# Antibody Fv variants against DNA primase

The target is DNA primase from Pseudomonadota.

Target sequence: MNKSVNRFKSGFNAALLPSAAQYYRKQGLILKGGGEWKSAICPFHPDTKPSLRLRLDSGSFKCMACGAHGGDIVAFHMKRYNLDFVSAVKELGAWRHG

Starting design, numbered sequentially along each chain: VH: QVQLVQSGAEVKKPGASVKVSCKASGYTGTPREISWVRQAPGQGLEWMGVIYNPRQIRYAQKLQGRVTMTTDTSTSTAYMELRSLRSDDTAVYYCARYGIYDMDVWGQGTTVTVSS VL: DIQMTQSPSSLSASVGDRVTITCRASEDIENDLSWYQQKPGKAPKLLIYAASRLKTGVPSRFSGSGSGTDFTLTISSLQPEDFATYYCQQDYDLTTFGQGTKLEIK

Co-folded model of the target and the binder:
Amino acid sequence: MNKSVNRFKSGFNAALLPSAAQYYRKQGLILKGGGEWKSAICPFHPDTKPSLRLRLDSGSFKCMACGAHGGDIVAFHMKRYNLDFVSAVKELGAWRHG
Amino acid sequence: QVQLVQSGAEVKKPGASVKVSCKASGYTGTPREISWVRQAPGQGLEWMGVIYNPRQIRYAQKLQGRVTMTTDTSTSTAYMELRSLRSDDTAVYYCARYGIYDMDVWGQGTTVTVSS
Amino acid sequence: DIQMTQSPSSLSASVGDRVTITCRASEDIENDLSWYQQKPGKAPKLLIYAASRLKTGVPSRFSGSGSGTDFTLTISSLQPEDFATYYCQQDYDLTTFGQGTKLEIK
Repeated sequence: MNKSVNRFKSGFNAALLPSAAQYYRKQGLILKGGGEWKSAICPFHPDTKPSLRLRLDSGSFKCMACGAHGGDIVAFHMKRYNLDFVSAVKELGAWRHG
Repeated sequence: QVQLVQSGAEVKKPGASVKVSCKASGYTGTPREISWVRQAPGQGLEWMGVIYNPRQIRYAQKLQGRVTMTTDTSTSTAYMELRSLRSDDTAVYYCARYGIYDMDVWGQGTTVTVSS
Repeated sequence: DIQMTQSPSSLSASVGDRVTITCRASEDIENDLSWYQQKPGKAPKLLIYAASRLKTGVPSRFSGSGSGTDFTLTISSLQPEDFATYYCQQDYDLTTFGQGTKLEIK
């Protein structure tokens, strides 16, 4: 069994997440490149080159300089703001019931 | 609870500068992006800019060259400095937390009066 | 810059009325539109984000709709505390506010 997934009671609803494109735009990232992987200045370390790679379909990201990485925008949000999962999804508008 | 507390009212002469502070409290993580908005008496809201981090700042084009936004992460304080003040810069200046909810937490406002 | 145009600039209504305020963007902003309420002497308060998502704690009589360029804020049964000025705001490219709609008691 996958113990990291909300098991019926958390109120997390992935359908309520913003799209990865919308999320990354609101992070103020200037996205470069026309392929599956876009490049941007990394917010996780002092970066002057577009060393962050990210996908707009999944939200997956990896910085080629500092190694920050994750599989989706929730992981990005957790790492960017040092939040646990429930706090991150609440901020992303994906938690039903307040 | 997140709160933003701004510095007190200021009276300035034309040509001077003003620096408004915005201290965040109630955070348990990394400091957040701060947007600045002003409102002249009897007028609507005017966006001034946003600071995403010390290296990534966006200013309203009208104010480019006259405004500087900074942060001090050790004190969780954001600053907005407006230079070469004119009488039409008289306004209430707000800071607001910026995020996916846009501006969901606002400071109380700082009145800046520019008069000769 | 993306210009935001609100209509009307002001309106008078009575408690219990249904009120509609519109906002038009000069270009397609998807659903990157928010609505704010401001009372005299107070900071603005976020009501609706992503065009139609109600901020936690905002009464359900407030609703938002629209996408692209045309957006609507609806208040279904006005209460005395709803008399205020309302602003739309786009966040698709930088930020711009509509000019505001003042809602007054009739």

All structures and binding effects are computational predictions, not measurements.

## CDR-H1, CDR-H2 and the light-chain loops

The first variant, with valine in place of heavy-chain Arg32 and leucine in place of light-chain Arg53, is predicted to destabilize the complex severely. Arg32 normally rests against target Tyr81 and forms a salt bridge with Glu91, while Arg53 hydrogen-bonds to the target backbone at Leu16 and Gly93. Neither aliphatic replacement can make such bonds, but the variant cannot be docked reliably and neither mutation can be singled out.

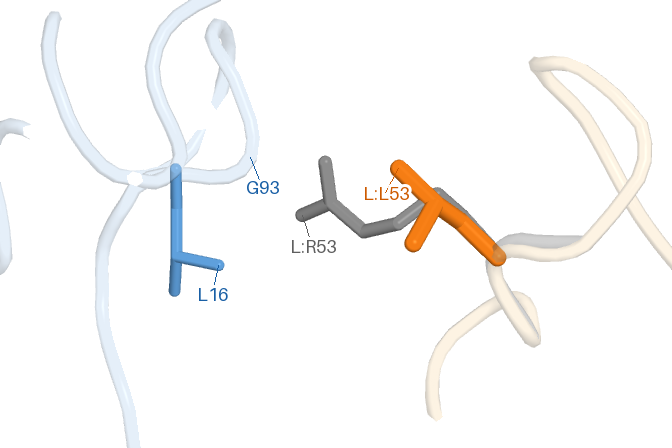
Leucine (orange) in place of light-chain Arg53 (gray), overlaid on the earlier pose beside target Leu16 and Gly93 (blue). Throughout, dashed lines are the polar contacts of just the one model drawn; only those that persist from model to model count as bonds in the text.

Threonine in place of heavy-chain Asn53 leaves predicted binding essentially unchanged. Both small polar residues only graze target Arg80, and the starting sequence remains the working design.

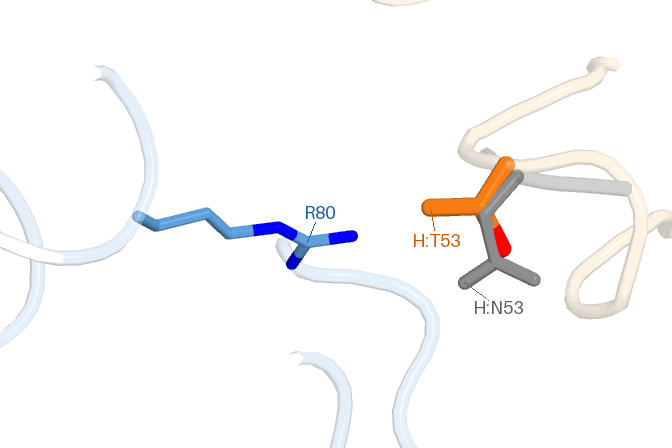
Threonine in place of heavy-chain Asn53, near target Arg80.

Glutamate in place of light-chain Asp93 is also computed to be neutral and is not kept. Neither acid makes lasting contact with the target.

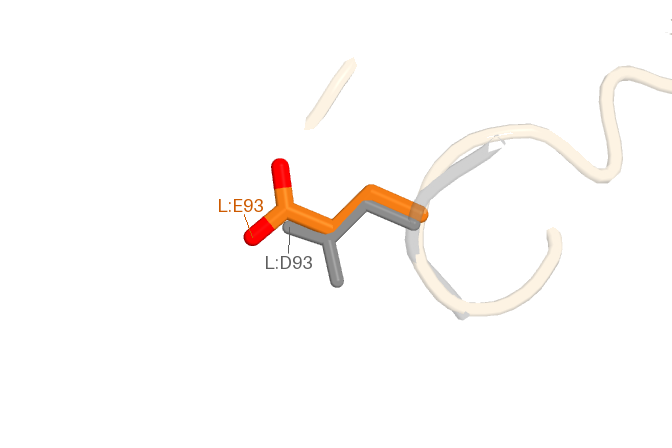
Glutamate in place of light-chain Asp93, with no target residue close enough to show.

Tyrosine in place of heavy-chain Arg32 ranks far lower. It removes the charge that pairs with target Glu91 and puts a rigid ring beside Tyr81. The ring may fit poorly here, although the pose is too uncertain to confirm this.

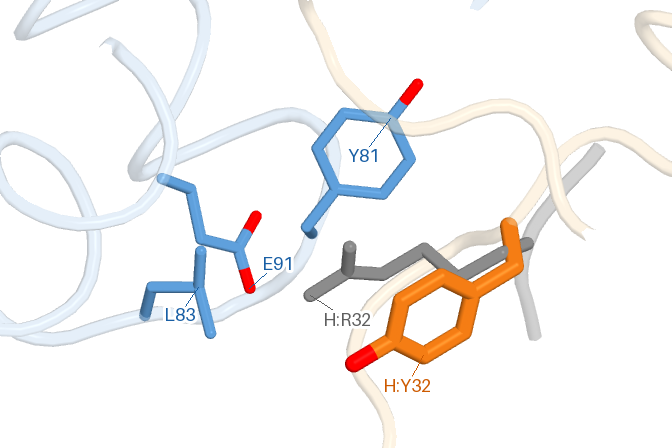
Tyrosine in place of heavy-chain Arg32, overlaid on the earlier pose near target Tyr81, Leu83 and Glu91.

Combining glycine in place of heavy-chain Glu33 with serine in place of light-chain Arg53 is predicted to diminish binding. Glu33 forms a salt bridge with target Arg80 and both hydrogen-bonds to and leans on Tyr81. Glycine retains none of this, and serine appears too short to reach the target backbone, so either loss could contribute.

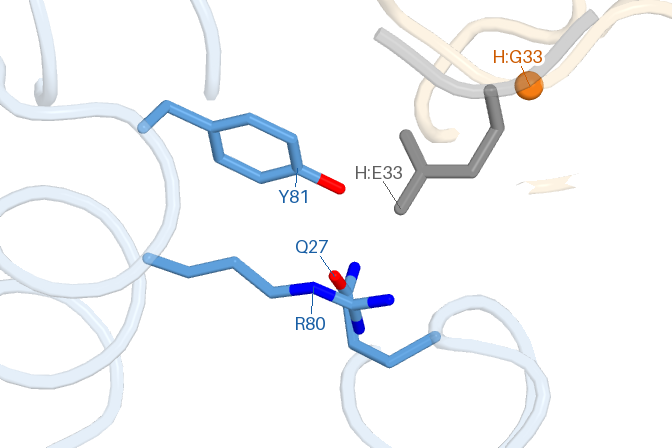
Glycine in place of heavy-chain Glu33, with target Gln27, Arg80 and Tyr81.

## CDR-H3 and the second loop of each chain

Valine in place of heavy-chain Ile100, together with tryptophan in place of heavy-chain Tyr101, is predicted to stabilize the complex greatly. Previously, Ile100 lay against target Pro18 and Lys26, and Tyr101 against Gly93. Val100 now nestles against Tyr23 and Leu92 and hydrogen-bonds to Lys26 through its own backbone. Trp101 covers target Pro18 and Gln22 and hydrogen-bonds to the Leu92 backbone.

The smaller valine may make room for the broad indole, giving a closer hydrophobic fit that outweighs a lost salt bridge between heavy-chain Asp102 and target Lys26. Both mutations enter the working design.

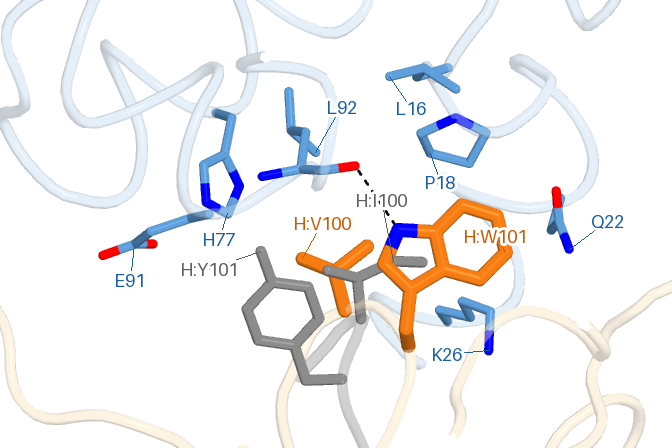
Valine and tryptophan in place of heavy-chain Ile100 and Tyr101, with target Pro18, Gln22, Lys26 and Leu92.

A variant with tyrosine in place of heavy-chain Arg58 and aspartate in place of heavy-chain Val100 is computed to be highly unfavorable. In the working design, Arg58 hydrogen-bonds to the backbone of target Gly28 and touches Ile30. No dependable pose emerges for the variant, but a charge between target Tyr23 and Leu92 is plausibly costly.

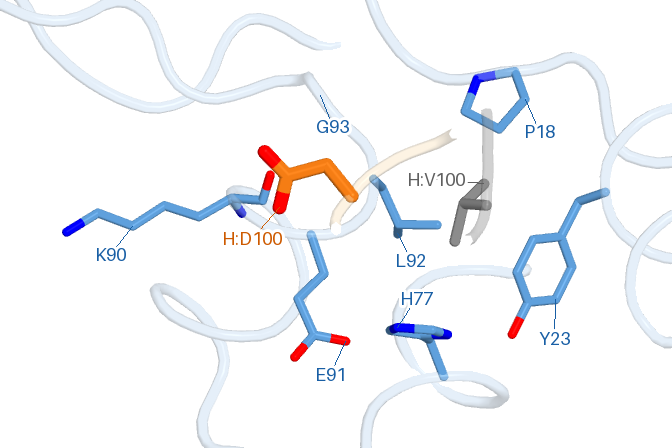
Aspartate in place of heavy-chain Val100, overlaid on the earlier pose near target Tyr23, Glu91 and Leu92.

Proline in place of heavy-chain Arg58 plus aspartate in place of light-chain Arg53 likewise ranks much lower. Both positions disengage, the first from target Gly28 and Ile30 and the second from Leu16. Neither replacement has arginine's reach or its hydrogen-bond donors, which may explain the drop.

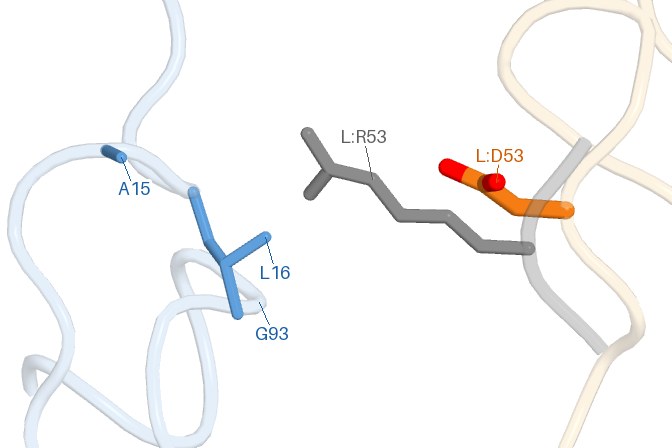
Aspartate in place of light-chain Arg53, with target Ala15, Leu16 and Gly93.

## The light-chain loops and CDR-H3

With tyrosine in place of light-chain Thr56, predicted binding holds steady. The ring settles against target His97, which threonine only brushes, but this contact near the target's end seems to add little. Thr56 stays.

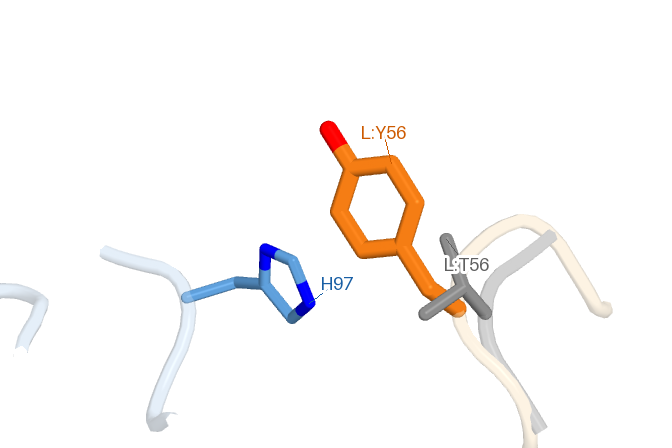
Tyrosine in place of light-chain Thr56, beside target His97.

Threonine in place of heavy-chain Val100 and isoleucine in place of light-chain Asn31 are together predicted to diminish binding sharply. Threonine keeps the contacts with target Lys26 and Leu92 but loses Tyr23, while isoleucine cannot reproduce the hydrogen bond from Asn31 to target Gln22. A polar group enters a hydrophobic site and a nonpolar group enters a polar one, and either mismatch may be responsible.

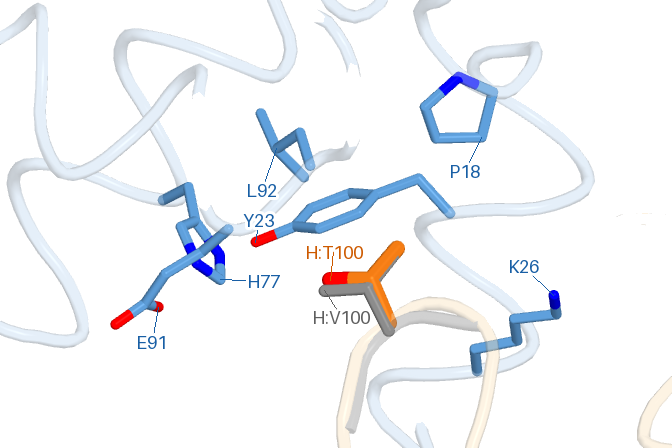
Threonine in place of heavy-chain Val100, with target Tyr23, Lys26 and Leu92.

Tyrosine in place of light-chain Asp32 ranks about level with the working design and is not adopted. The aspartate forms salt bridges with target Arg25 and Lys26 and a hydrogen bond with Gln22. Tyrosine instead lies against Pro18 and Gln22 and bonds to the Ser19 backbone, while heavy-chain residues gain contacts with target Lys26. These gains apparently offset the losses.

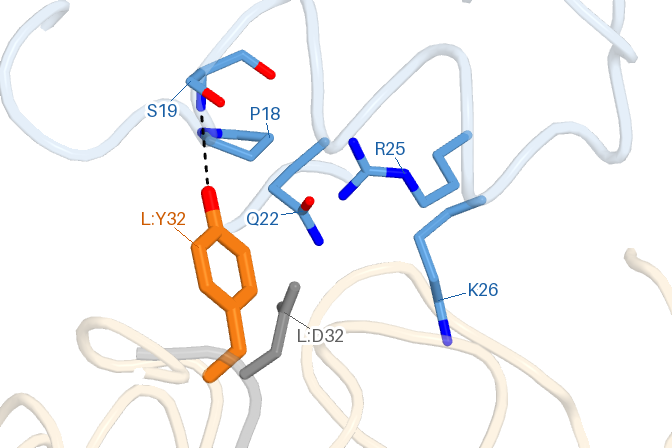
Tyrosine in place of light-chain Asp32, with target Pro18, Ser19, Gln22, Arg25 and Lys26.

## The heavy-chain loops around target Arg80, Tyr81 and Glu91

Aspartate in place of heavy-chain Glu33, paired with serine in place of heavy-chain Pro54, is predicted to boost binding. The shorter acid keeps its hold on target Tyr81 but gives up the salt bridge to Arg80. Unlike the unengaged proline, Ser54 hydrogen-bonds to target Arg80 and touches Pro43.

Heavy-chain Tyr52 also gains hydrogen bonds to the target backbone at Lys26 and Gly28, as does heavy-chain Asn53 at Arg80. This suggests that CDR-H2 seats more closely, and both mutations are carried forward.

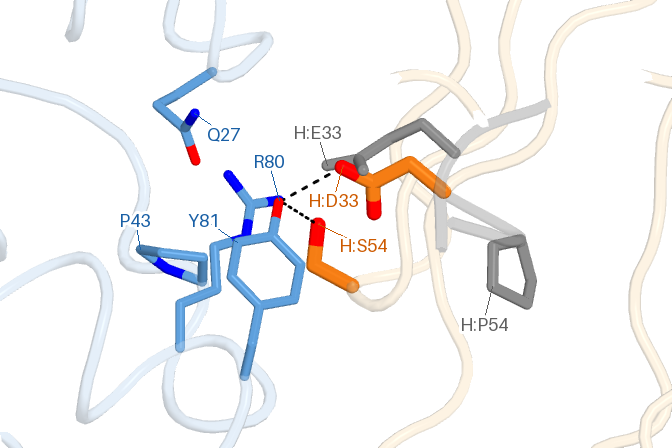
Aspartate and serine in place of heavy-chain Glu33 and Pro54, with target Pro43, Arg80 and Tyr81.

Valine in place of heavy-chain Arg32 with histidine in place of heavy-chain Tyr52 has no clear computed effect, and the working design stands. Valine loses target Tyr81 and Glu91, while histidine stays against Gln27 and Gly28 without tyrosine's hydrogen bonds. Heavy-chain Pro31 moves onto target Tyr81, but the contacts do not fully explain this tolerance. The Arg32 salt bridge appears dispensable in this setting.

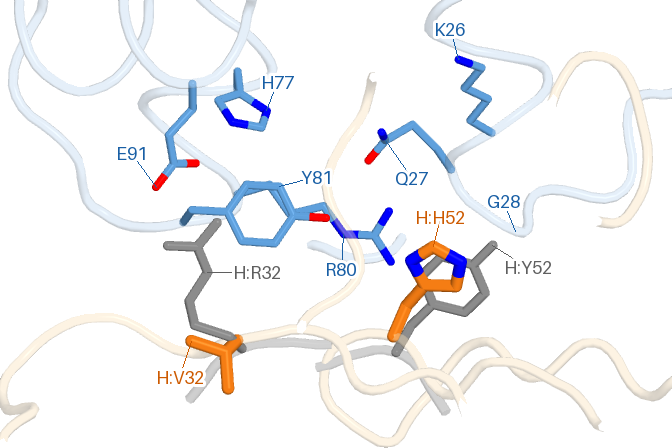
Valine and histidine in place of heavy-chain Arg32 and Tyr52, with target Gln27, Gly28, Tyr81 and Glu91.

Isoleucine in place of heavy-chain Gly99 is computed to be favorable and joins the working design. Where glycine makes no stable contact, isoleucine presses against target Glu91, probably filling a gap and stiffening the loop. Heavy-chain Tyr98 and light-chain Asp91 gain hydrogen bonds to target Lys26, and light-chain Asp32 regains its bond to Gln22.

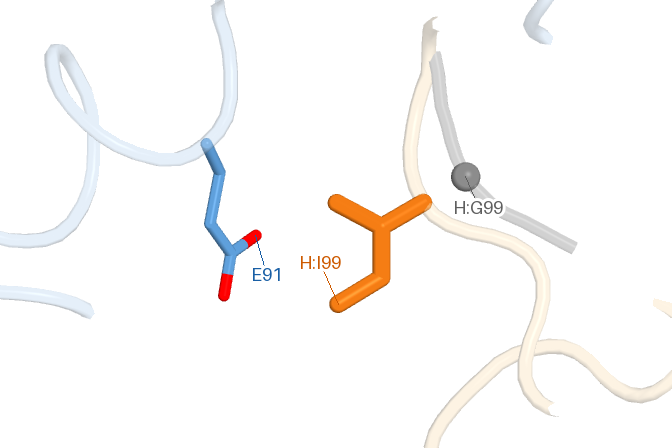
Isoleucine in place of heavy-chain Gly99, beside target Glu91.

Serine in place of heavy-chain Asp33 is predicted to destabilize the complex and is discarded. It loses both the hydrogen bond and the close contact with target Tyr81, and heavy-chain Tyr52 loses its bonds to the target backbone. Position 33 seems to need a side chain that reaches Tyr81.

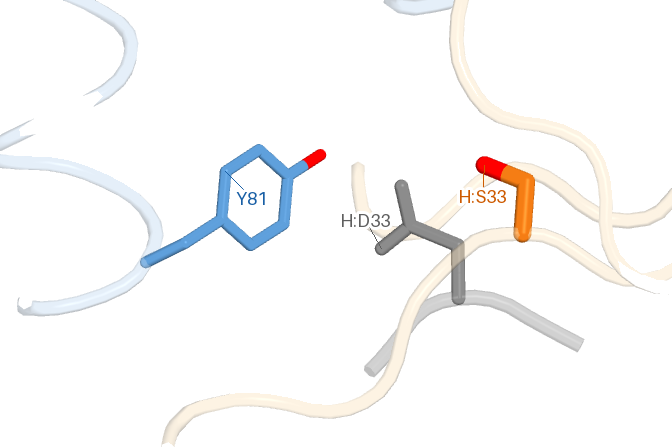
Serine in place of heavy-chain Asp33, near target Tyr81.

## The complete interface

The best design carries heavy-chain Asp33, Ser54, Ile99, Val100 and Trp101 with the original light chain. It ranks far higher than the start, and its interface is predicted with confidence.

Final design: VH: QVQLVQSGAEVKKPGASVKVSCKASGYTGTPRDISWVRQAPGQGLEWMGVIYNSRQIRYAQKLQGRVTMTTDTSTSTAYMELRSLRSDDTAVYYCARYIVWDMDVWGQGTTVTVSS VL: DIQMTQSPSSLSASVGDRVTITCRASEDIENDLSWYQQKPGKAPKLLIYAASRLKTGVPSRFSGSGSGTDFTLTISSLQPEDFATYYCQQDYDLTTFGQGTKLEIK

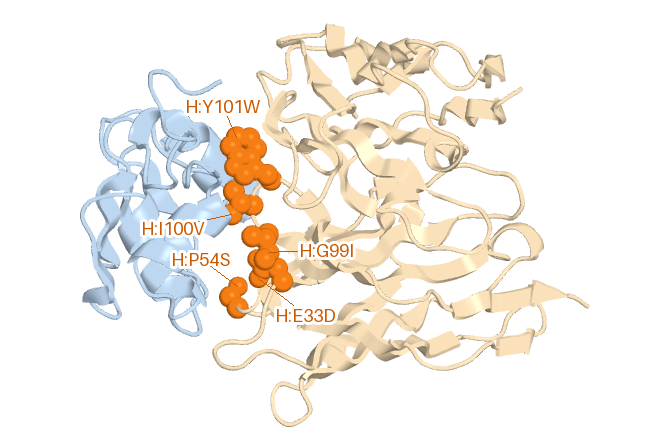
The final complex, with the target pale blue, the binder pale orange and the side chains that differ from the start as orange spheres.

The predictions favor a hydrophobic CDR-H3, with isoleucine at heavy-chain 99 against target Glu91, valine at 100 against Tyr23 and Leu92, and tryptophan at 101 over Pro18 and Gln22. Around target Arg80 and Tyr81, they favor a short acid at heavy-chain 33 together with a small hydrogen-bonding residue at 54. In the light chain, Asn31 bonds to target Gln22, Asp32 and Asp91 pair with Lys26, and Arg53 reaches the backbone at Leu16 and Gly93, although position 32 also tolerates tyrosine.

The predictions argue against tyrosine at heavy-chain 32 and against glycine or serine at heavy-chain 33. They also disfavor polar residues at heavy-chain 100 and the replacement of heavy-chain Arg58, light-chain Asn31 or light-chain Arg53, though that evidence comes only from paired mutations.